# Tuning a minibinder against a DUF4189 domain-containing protein

The target was a DUF4189 domain-containing protein from Pasteurellaceae.

Target sequence: MYNSAPPQGGYSNAQVGPPVGSDYYAAIAINKATGDWGWSSGFVGESAAIMDARLHCEKAERGECEGAATQLNGCLAMASSKDKKGNWTYFFSRSGICGTVEQEALLNCQASKAKNCQIEIRQLDAHYKYYMYQ

Starting binder: NPDEEKLLKIAEKGEELGKKGFKEIKKVAKKIPDESARKELLQLSEDGEKNMEAGYRYLEFKIKVIFKKL

Structure prediction before any mutation:
């Protein structure tokens, strides 16, 4: 889970989506000093999503992680850059329309003139668990 | 450390009791004849249980981390 990208949010089987009006959060947590990160999805509470993401990030036991991004429904993505001193910088995108978040996160990194931009989280869908277990 | 052990036992017991409570709610909800009500209550129960577990699991982890610093 931590430092592991979620599966892309493909809806490849015959899916029964969440009940109408369901609101779920996804979250990302980071440790800027170590490059560790964690993620969560499928939570009705924003605080719960953050705590779960922080738990997965902090399981590396290299210091505290901070909540870095949340999204109510829709998707998150994260890109990273590492400078020559080994410092990590993270770039996020969030959208109700999931198909563009990966490119937006990468573009945010590139637009900041950061070097060696790479995608860490391609598409974190707030509804992820419903598509995995149906 | 005896304080760490006590706090972990309390938190773990709280999580266990909470899971049991959600299990009982789901047991009753599964028998509701109205499909819409049944689905909604089961969904709320799953969502609520997941929220409760996130809180206890993070607390349990942080208790361990805090006492490593002492």
């Amino acid at each position: 889970m931590y430092n592991s990208a979620p599966p892309q949010g493909g809806y490849s089987n015959a899916q029964v989506g969440p009940p109408v009006g369901s609101d779920y959060y996804a979250a990302i947590a980071i440790n800027k000093a170590t490059g560790d990160w964690g993620w969560s999805s499928g939570f009705v509470g924003e605080s719960a999503a953050i705590m779960d993401a922080r738990l997965h990030c902090e399981k590396a036991e290299r210091g505290e992680c901070e909540g870095a991004a949340t999204q109510l429904n829709g998707c998150l993505a994260m890109a990273s850059s590492k400078d020559k001193k080994g410092n990590w910088t993270y770039f996020f995108s969030r959208s109700g329309i999931c198909g563009t978040v990966e490119q937006e996160a990468l573009l945010n990194c590139q637009a900041s003139k950061a070097k060696n931009c790479q995608i860490e989280i391609r598409q974190l869908d707030a509804h992820y668990k419903y598509y995995m277990y149906q | 450390n005896p304080d760490e052990e006590k706090l972990l036992k309390i938190a773990e017991k709280g999580e266990e009791l909470g899971k049991k409570g959600f299990k009982e709610i789901k047991k009753v909800a599964k028998k509701i004849p109205d499909e819409s009500a049944r689905k909604e209550l089961l969904q709320l129960s799953e969502d609520g249980e997941k929220n409760m577990e996130a809180g206890y699991r993070y607390l349990e982890f942080k208790i361990k981390v805090i006492f490593k610093k002492l």

Every structure and binding outcome here was computed, and nothing was measured.

## Trial 1: D47T+Y58F

The binder with D47T+Y58F was a weaker predicted hit than its parent, the starting design. On the binder's second helix, D47 had hydrogen-bonded to target Y24, and Y58 to target R54 and E58. The variant had no reliable pose. Losing the carboxylate, the hydroxyl or both may have been responsible.

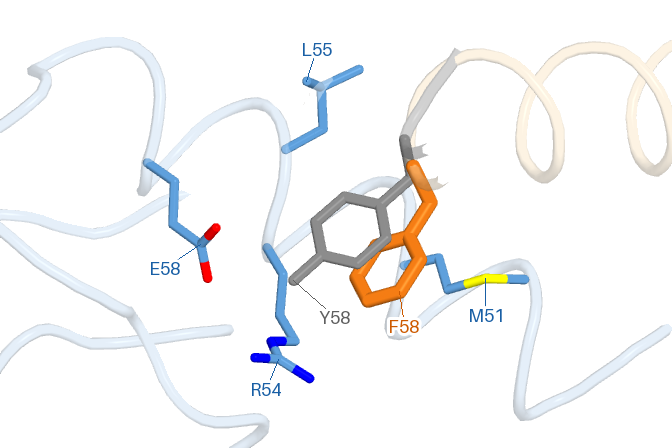
Y58F overlaid on the parent's pose near target M51, R54, L55 and E58, with the old side chain gray, the new one orange and target residues blue. Dashes in these pictures mark polar contacts in a single prediction; some don't hold up in repeat predictions, and the text doesn't count them.

## Trial 2: D47S+Y58R

D47S+Y58R yielded a looser binder in the prediction, with an uncertain placement. Serine may have been too short to reach target Y24, while arginine replaced a ring resting on target M51 and L55 and could have repelled target R54.

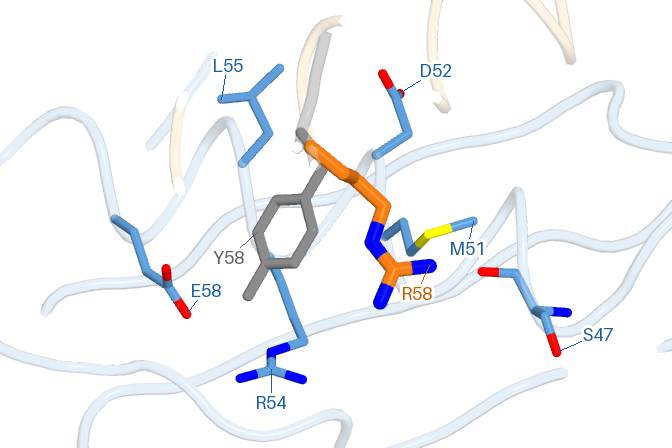
Y58R overlaid on the parent's pose near target M51, R54, L55 and E58.

## Trial 3: A54Q+F61Y

The binder was changed by A54Q+F61Y, and predicted binding suffered. Binder A54 had sat against target F43 and A48, and binder F61 against target L55, E58 and K59. No clear pose emerged, though glutamine plausibly crowded a spot suited to alanine.

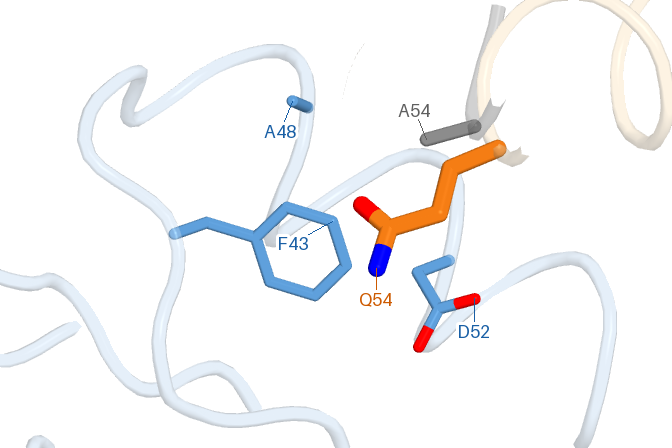
A54Q overlaid on the parent's pose near target F43, A48 and D52.

## Trial 4: G55Q+Y58A

The G55Q+Y58A variant was modelled as a weaker binder than the parent, without a settled position. Alanine removed the ring and hydroxyl that had engaged the target helix. Binder G55 had only grazed target M51, and glutamine there evidently did not rescue the pair.

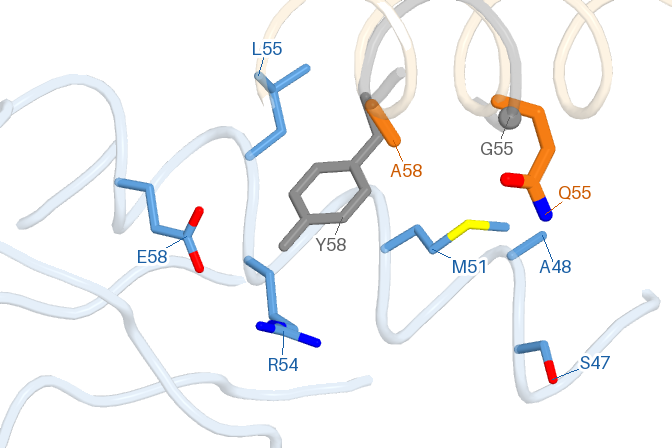
G55Q+Y58A overlaid on the parent's pose near target M51, R54 and L55.

## Trial 5: R57M+Y58F

In silico, R57M+Y58F lowered affinity and left the pose in doubt. Binder R57 had merely brushed target L55, so the tyrosine's lost hydrogen bonds were the more obvious suspect, although neither mutation was tested alone.

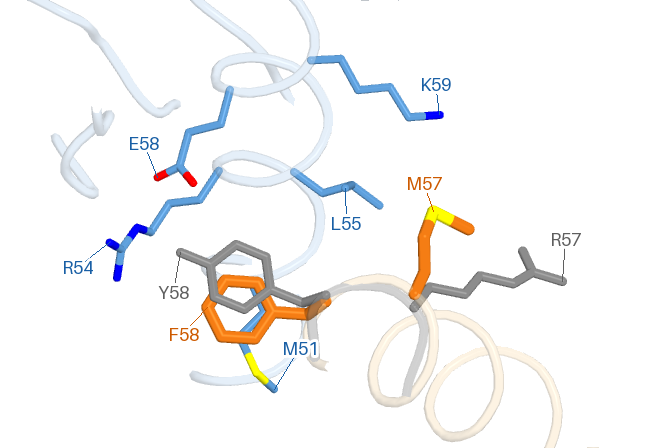
R57M+Y58F overlaid on the parent's pose near target R54, L55 and E58.

## Trial 6: K50E+A54Q

K50E+A54Q was a predicted setback. Binder K50 had hydrogen-bonded to the backbone of target S41 and lain along G42 and F43 of the same strand. Glutamate could not donate that bond, and glutamine again added bulk at binder position 54. The new contacts were unresolved.

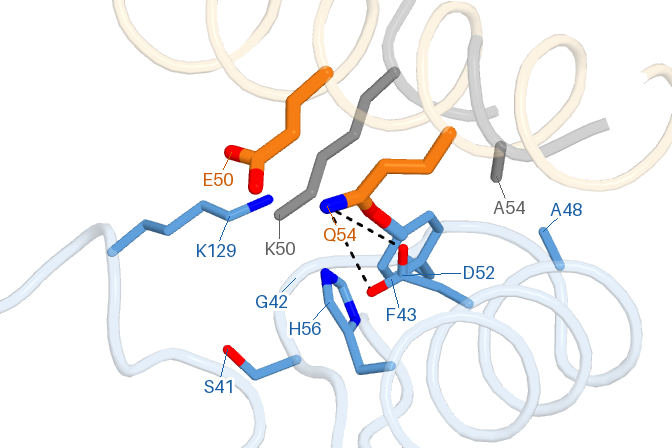
K50E+A54Q with target S41, G42, F43 and A48.

## Trial 7: D47M+G55L

With D47M+G55L, the binder was a weaker computed hit and could not be placed reliably. Methionine gave up aspartate's hydrogen bond to target Y24, and leucine may have needed more room than was available beside target M51.

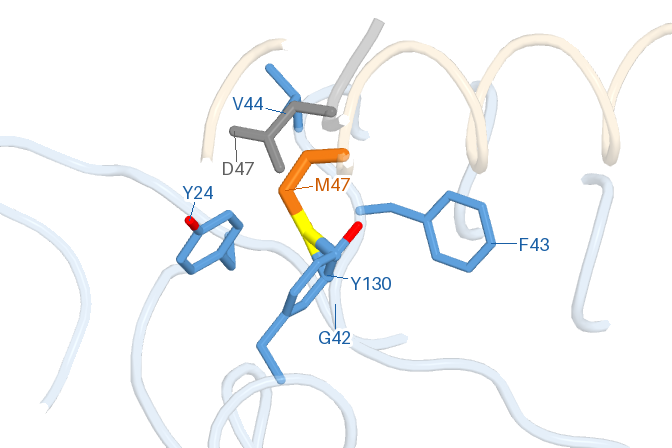
D47M with target Y24, F43 and V44.

## Trial 8: K50R+F61H

K50R+F61H yielded a far tighter predicted binder, which became the parent. Binder R50 kept lysine's bond to the target S41 backbone, added bonds to the backbones of target G42 and Y130, and lay against target F43 and K129. Arginine's broad donor group seemed well suited to bridging strand and loop.

Binder H61 retained phenylalanine's packing against target L55 and E58, lost that with K59, and gained a hydrogen bond to E58. Elsewhere, binder Q43 bonded to target S22, and binder E53 and R57 met target M132. Either mutation, or both, could have driven the gain.

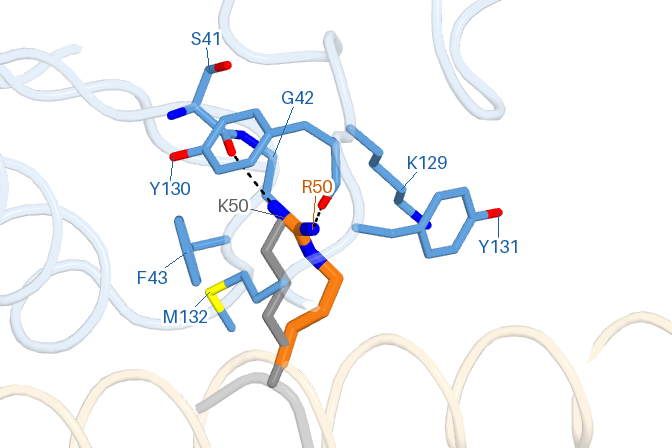
K50R with target S41, G42, F43, K129 and Y130.

## Trial 9: A54I+Y58K

After A54I+Y58K, predicted binding was severely impaired, with no dependable pose. Branched isoleucine probably fitted poorly where alanine had touched target F43 and A48. Lysine, meanwhile, lacked the flat ring that had covered target M51 and L55.

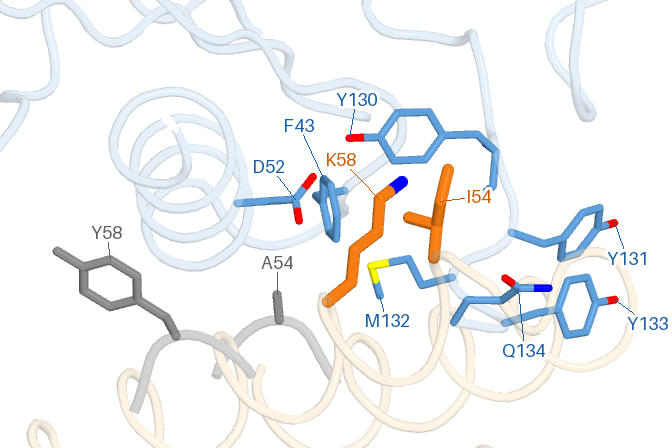
A54I+Y58K overlaid on the parent's pose, with target F43, D52 and M132.

## Trial 10: N51V

The N51V variant was predicted to bind far more weakly than the parent. Binder N51 had simply rested against target A48, and valine's contacts were uncertain, so the size of the loss went unexplained. Losing a polar group or adding β-branching within a helix might have contributed.

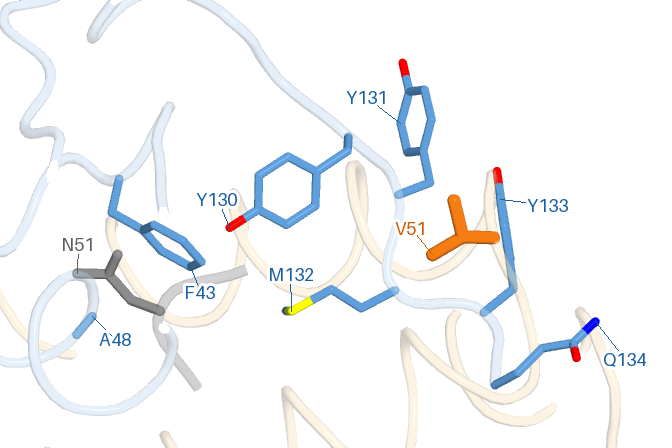
N51V overlaid on the parent's pose, with target F43 and A48.

## Trial 11: D47E+H61F

In silico, D47E+H61F sharply lowered affinity, leaving no convincing pose. In this parent, D47 had a salt bridge to target K129 as well as its bond to target Y24. Glutamate kept the charge but perhaps overshot, while the return to phenylalanine removed histidine's means of bonding to target E58.

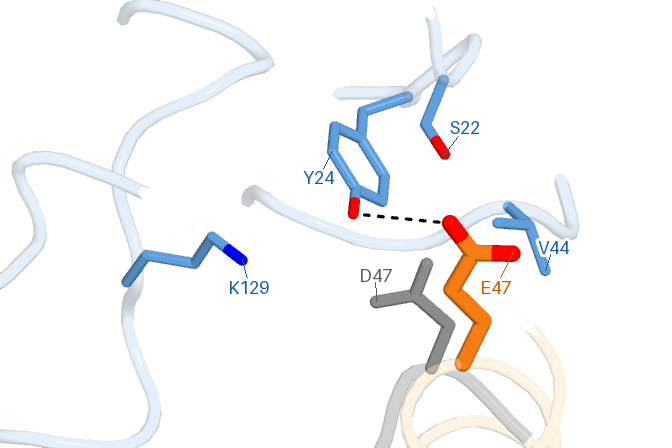
D47E with target S22, Y24, V44 and K129.

## Trial 12: N51D

N51D was a predicted improvement and was carried forward. Whereas asparagine had only packed against target A48, aspartate also touched target F43 and V44 and hydrogen-bonded to the backbone of target V44 and G45. A carboxylate of nearly the same size probably made a better acceptor for that loop's NH groups.

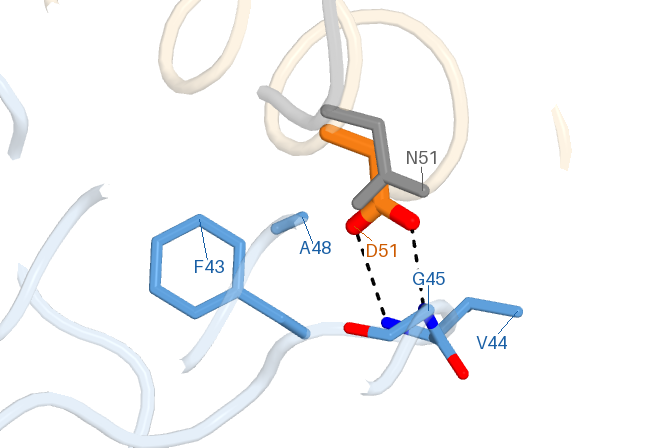
N51D with target F43, V44, G45 and A48.

## Trial 13: V65R

The binder with V65R was a much weaker predicted hit than the parent. Binder V65 had made no consistent contact with the target, and the variant's placement was unclear, so the contacts offered no explanation.

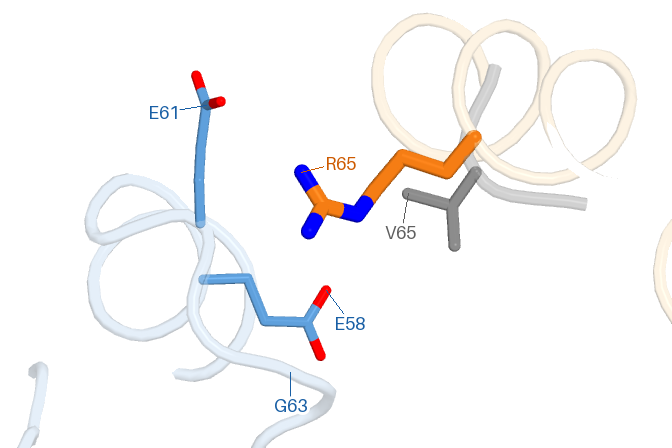
V65R with target E58, E61 and G63.

## Trial 14: R57K+Y58F

R57K+Y58F yielded a far looser modelled binder with an ill-defined pose. Binder R57 had only skimmed target L55, M132 and Q134, whereas binder Y58 had hydrogen-bonded to target R54. The missing hydroxyl was again a plausible cause, but lysine could have shared the blame.

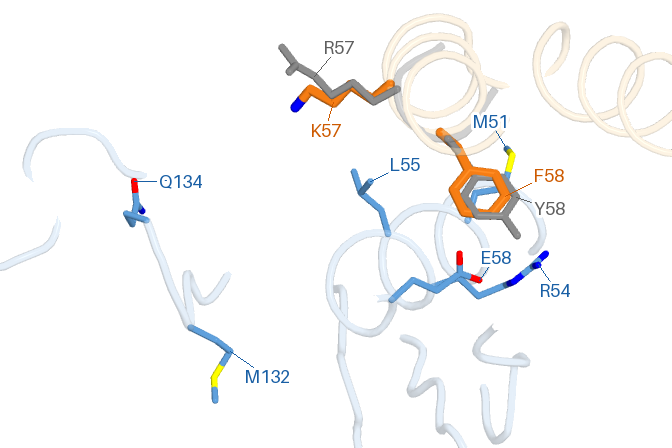
R57K+Y58F with target R54, L55, M132 and Q134.

## Trial 15: R50Q+Y58Q

The binder was changed by R50Q+Y58Q, and a large drop in predicted binding followed. In this parent, R50 had lain against target F43 and K129, and Y58 against target M51, R54 and L55. The smaller glutamines probably covered less surface, though no trustworthy pose confirmed it.

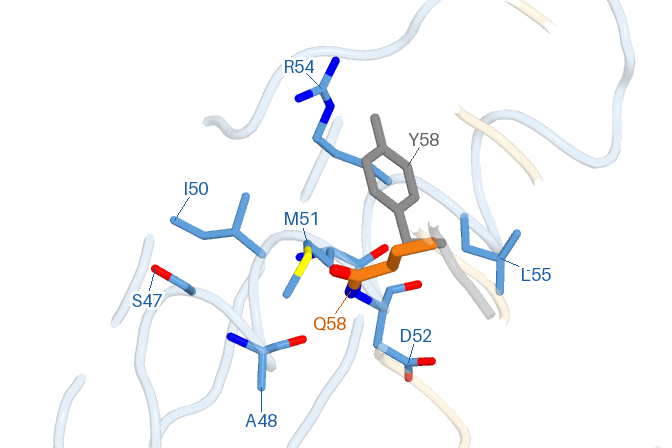
Y58Q overlaid on the parent's pose near target M51, R54 and L55.

## Trial 16: D47H+R50Y

The D47H+R50Y variant was a far weaker computed binder, with its orientation undetermined. Histidine removed the negative charge paired with target K129, and a rigid tyrosine may not have followed arginine's path between target F43 and K129.

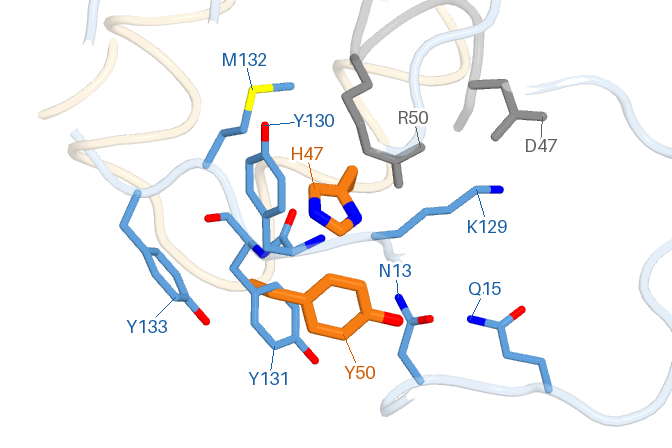
D47H+R50Y overlaid on the parent's pose, with target K129, Y130 and M132.

## Trial 17: E40Q+E53V

In silico, E40Q+E53V raised affinity, and both mutations were kept. Binder position 40 had no lasting target contact before or after. Binder V53 packed against target M132 as glutamate had, perhaps offering methionine a better, nonpolar partner. Binder K19, on the first helix, and E49 newly touched target Y133, with E49 also hydrogen-bonding to it. Each mutation removed a negative charge, and their effects were not separated.

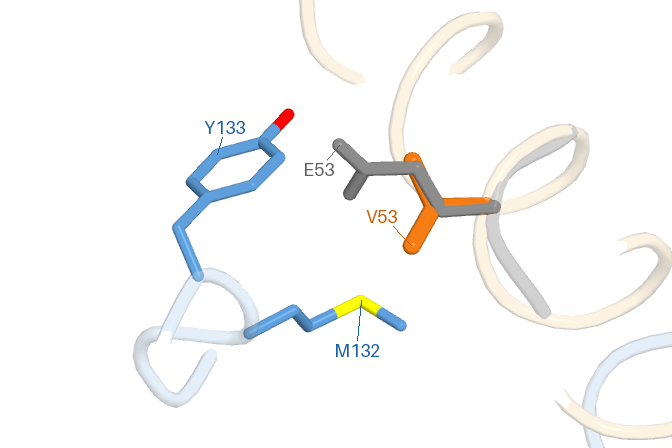
E53V with target M132 and Y133.

## The final design and what this target wants

The best design carried E40Q+K50R+N51D+E53V+F61H. It was predicted to be far better than the start, and its interface was modelled with confidence.

Final binder: NPDEEKLLKIAEKGEELGKKGFKEIKKVAKKIPDESARKQLLQLSEDGERDMVAGYRYLEHKIKVIFKKL

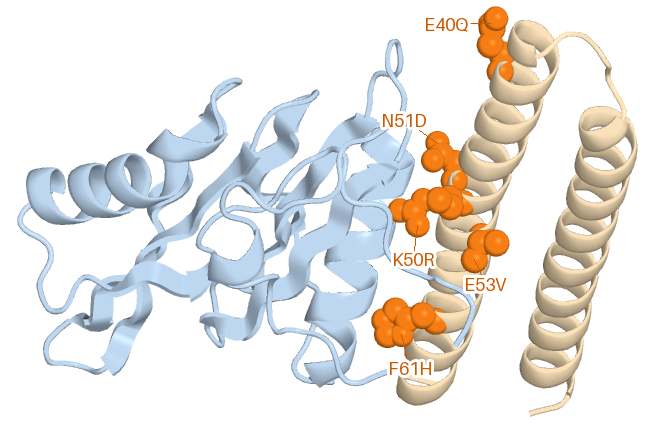
The whole final complex, with the target pale blue, the binder pale orange and side chains that differ from the start as orange spheres.

The predictions favored an interface carried by the binder's second helix. At its core were short acidic side chains: D47 for target Y24 and K129, and D51 for the backbone of target V44 and G45. Between them, binder R50 linked the backbones of target S41, G42 and Y130. Compact nonpolar residues came next, with V53 on target M132 and A54 on target F43. Against the target helix, the preference was for rings that both pack and hydrogen-bond: Y58 for target M51, R54 and L55, and H61 for target L55 and E58.

The clearest mutations to avoid were N51V and V65R, each strongly disfavored on its own. Every variant that replaced binder D47 or Y58, enlarged A54 or G55, or removed the positive charge at position 50 also fared worse in the predictions. Those mutations always came in pairs, so their individual costs remained inferences.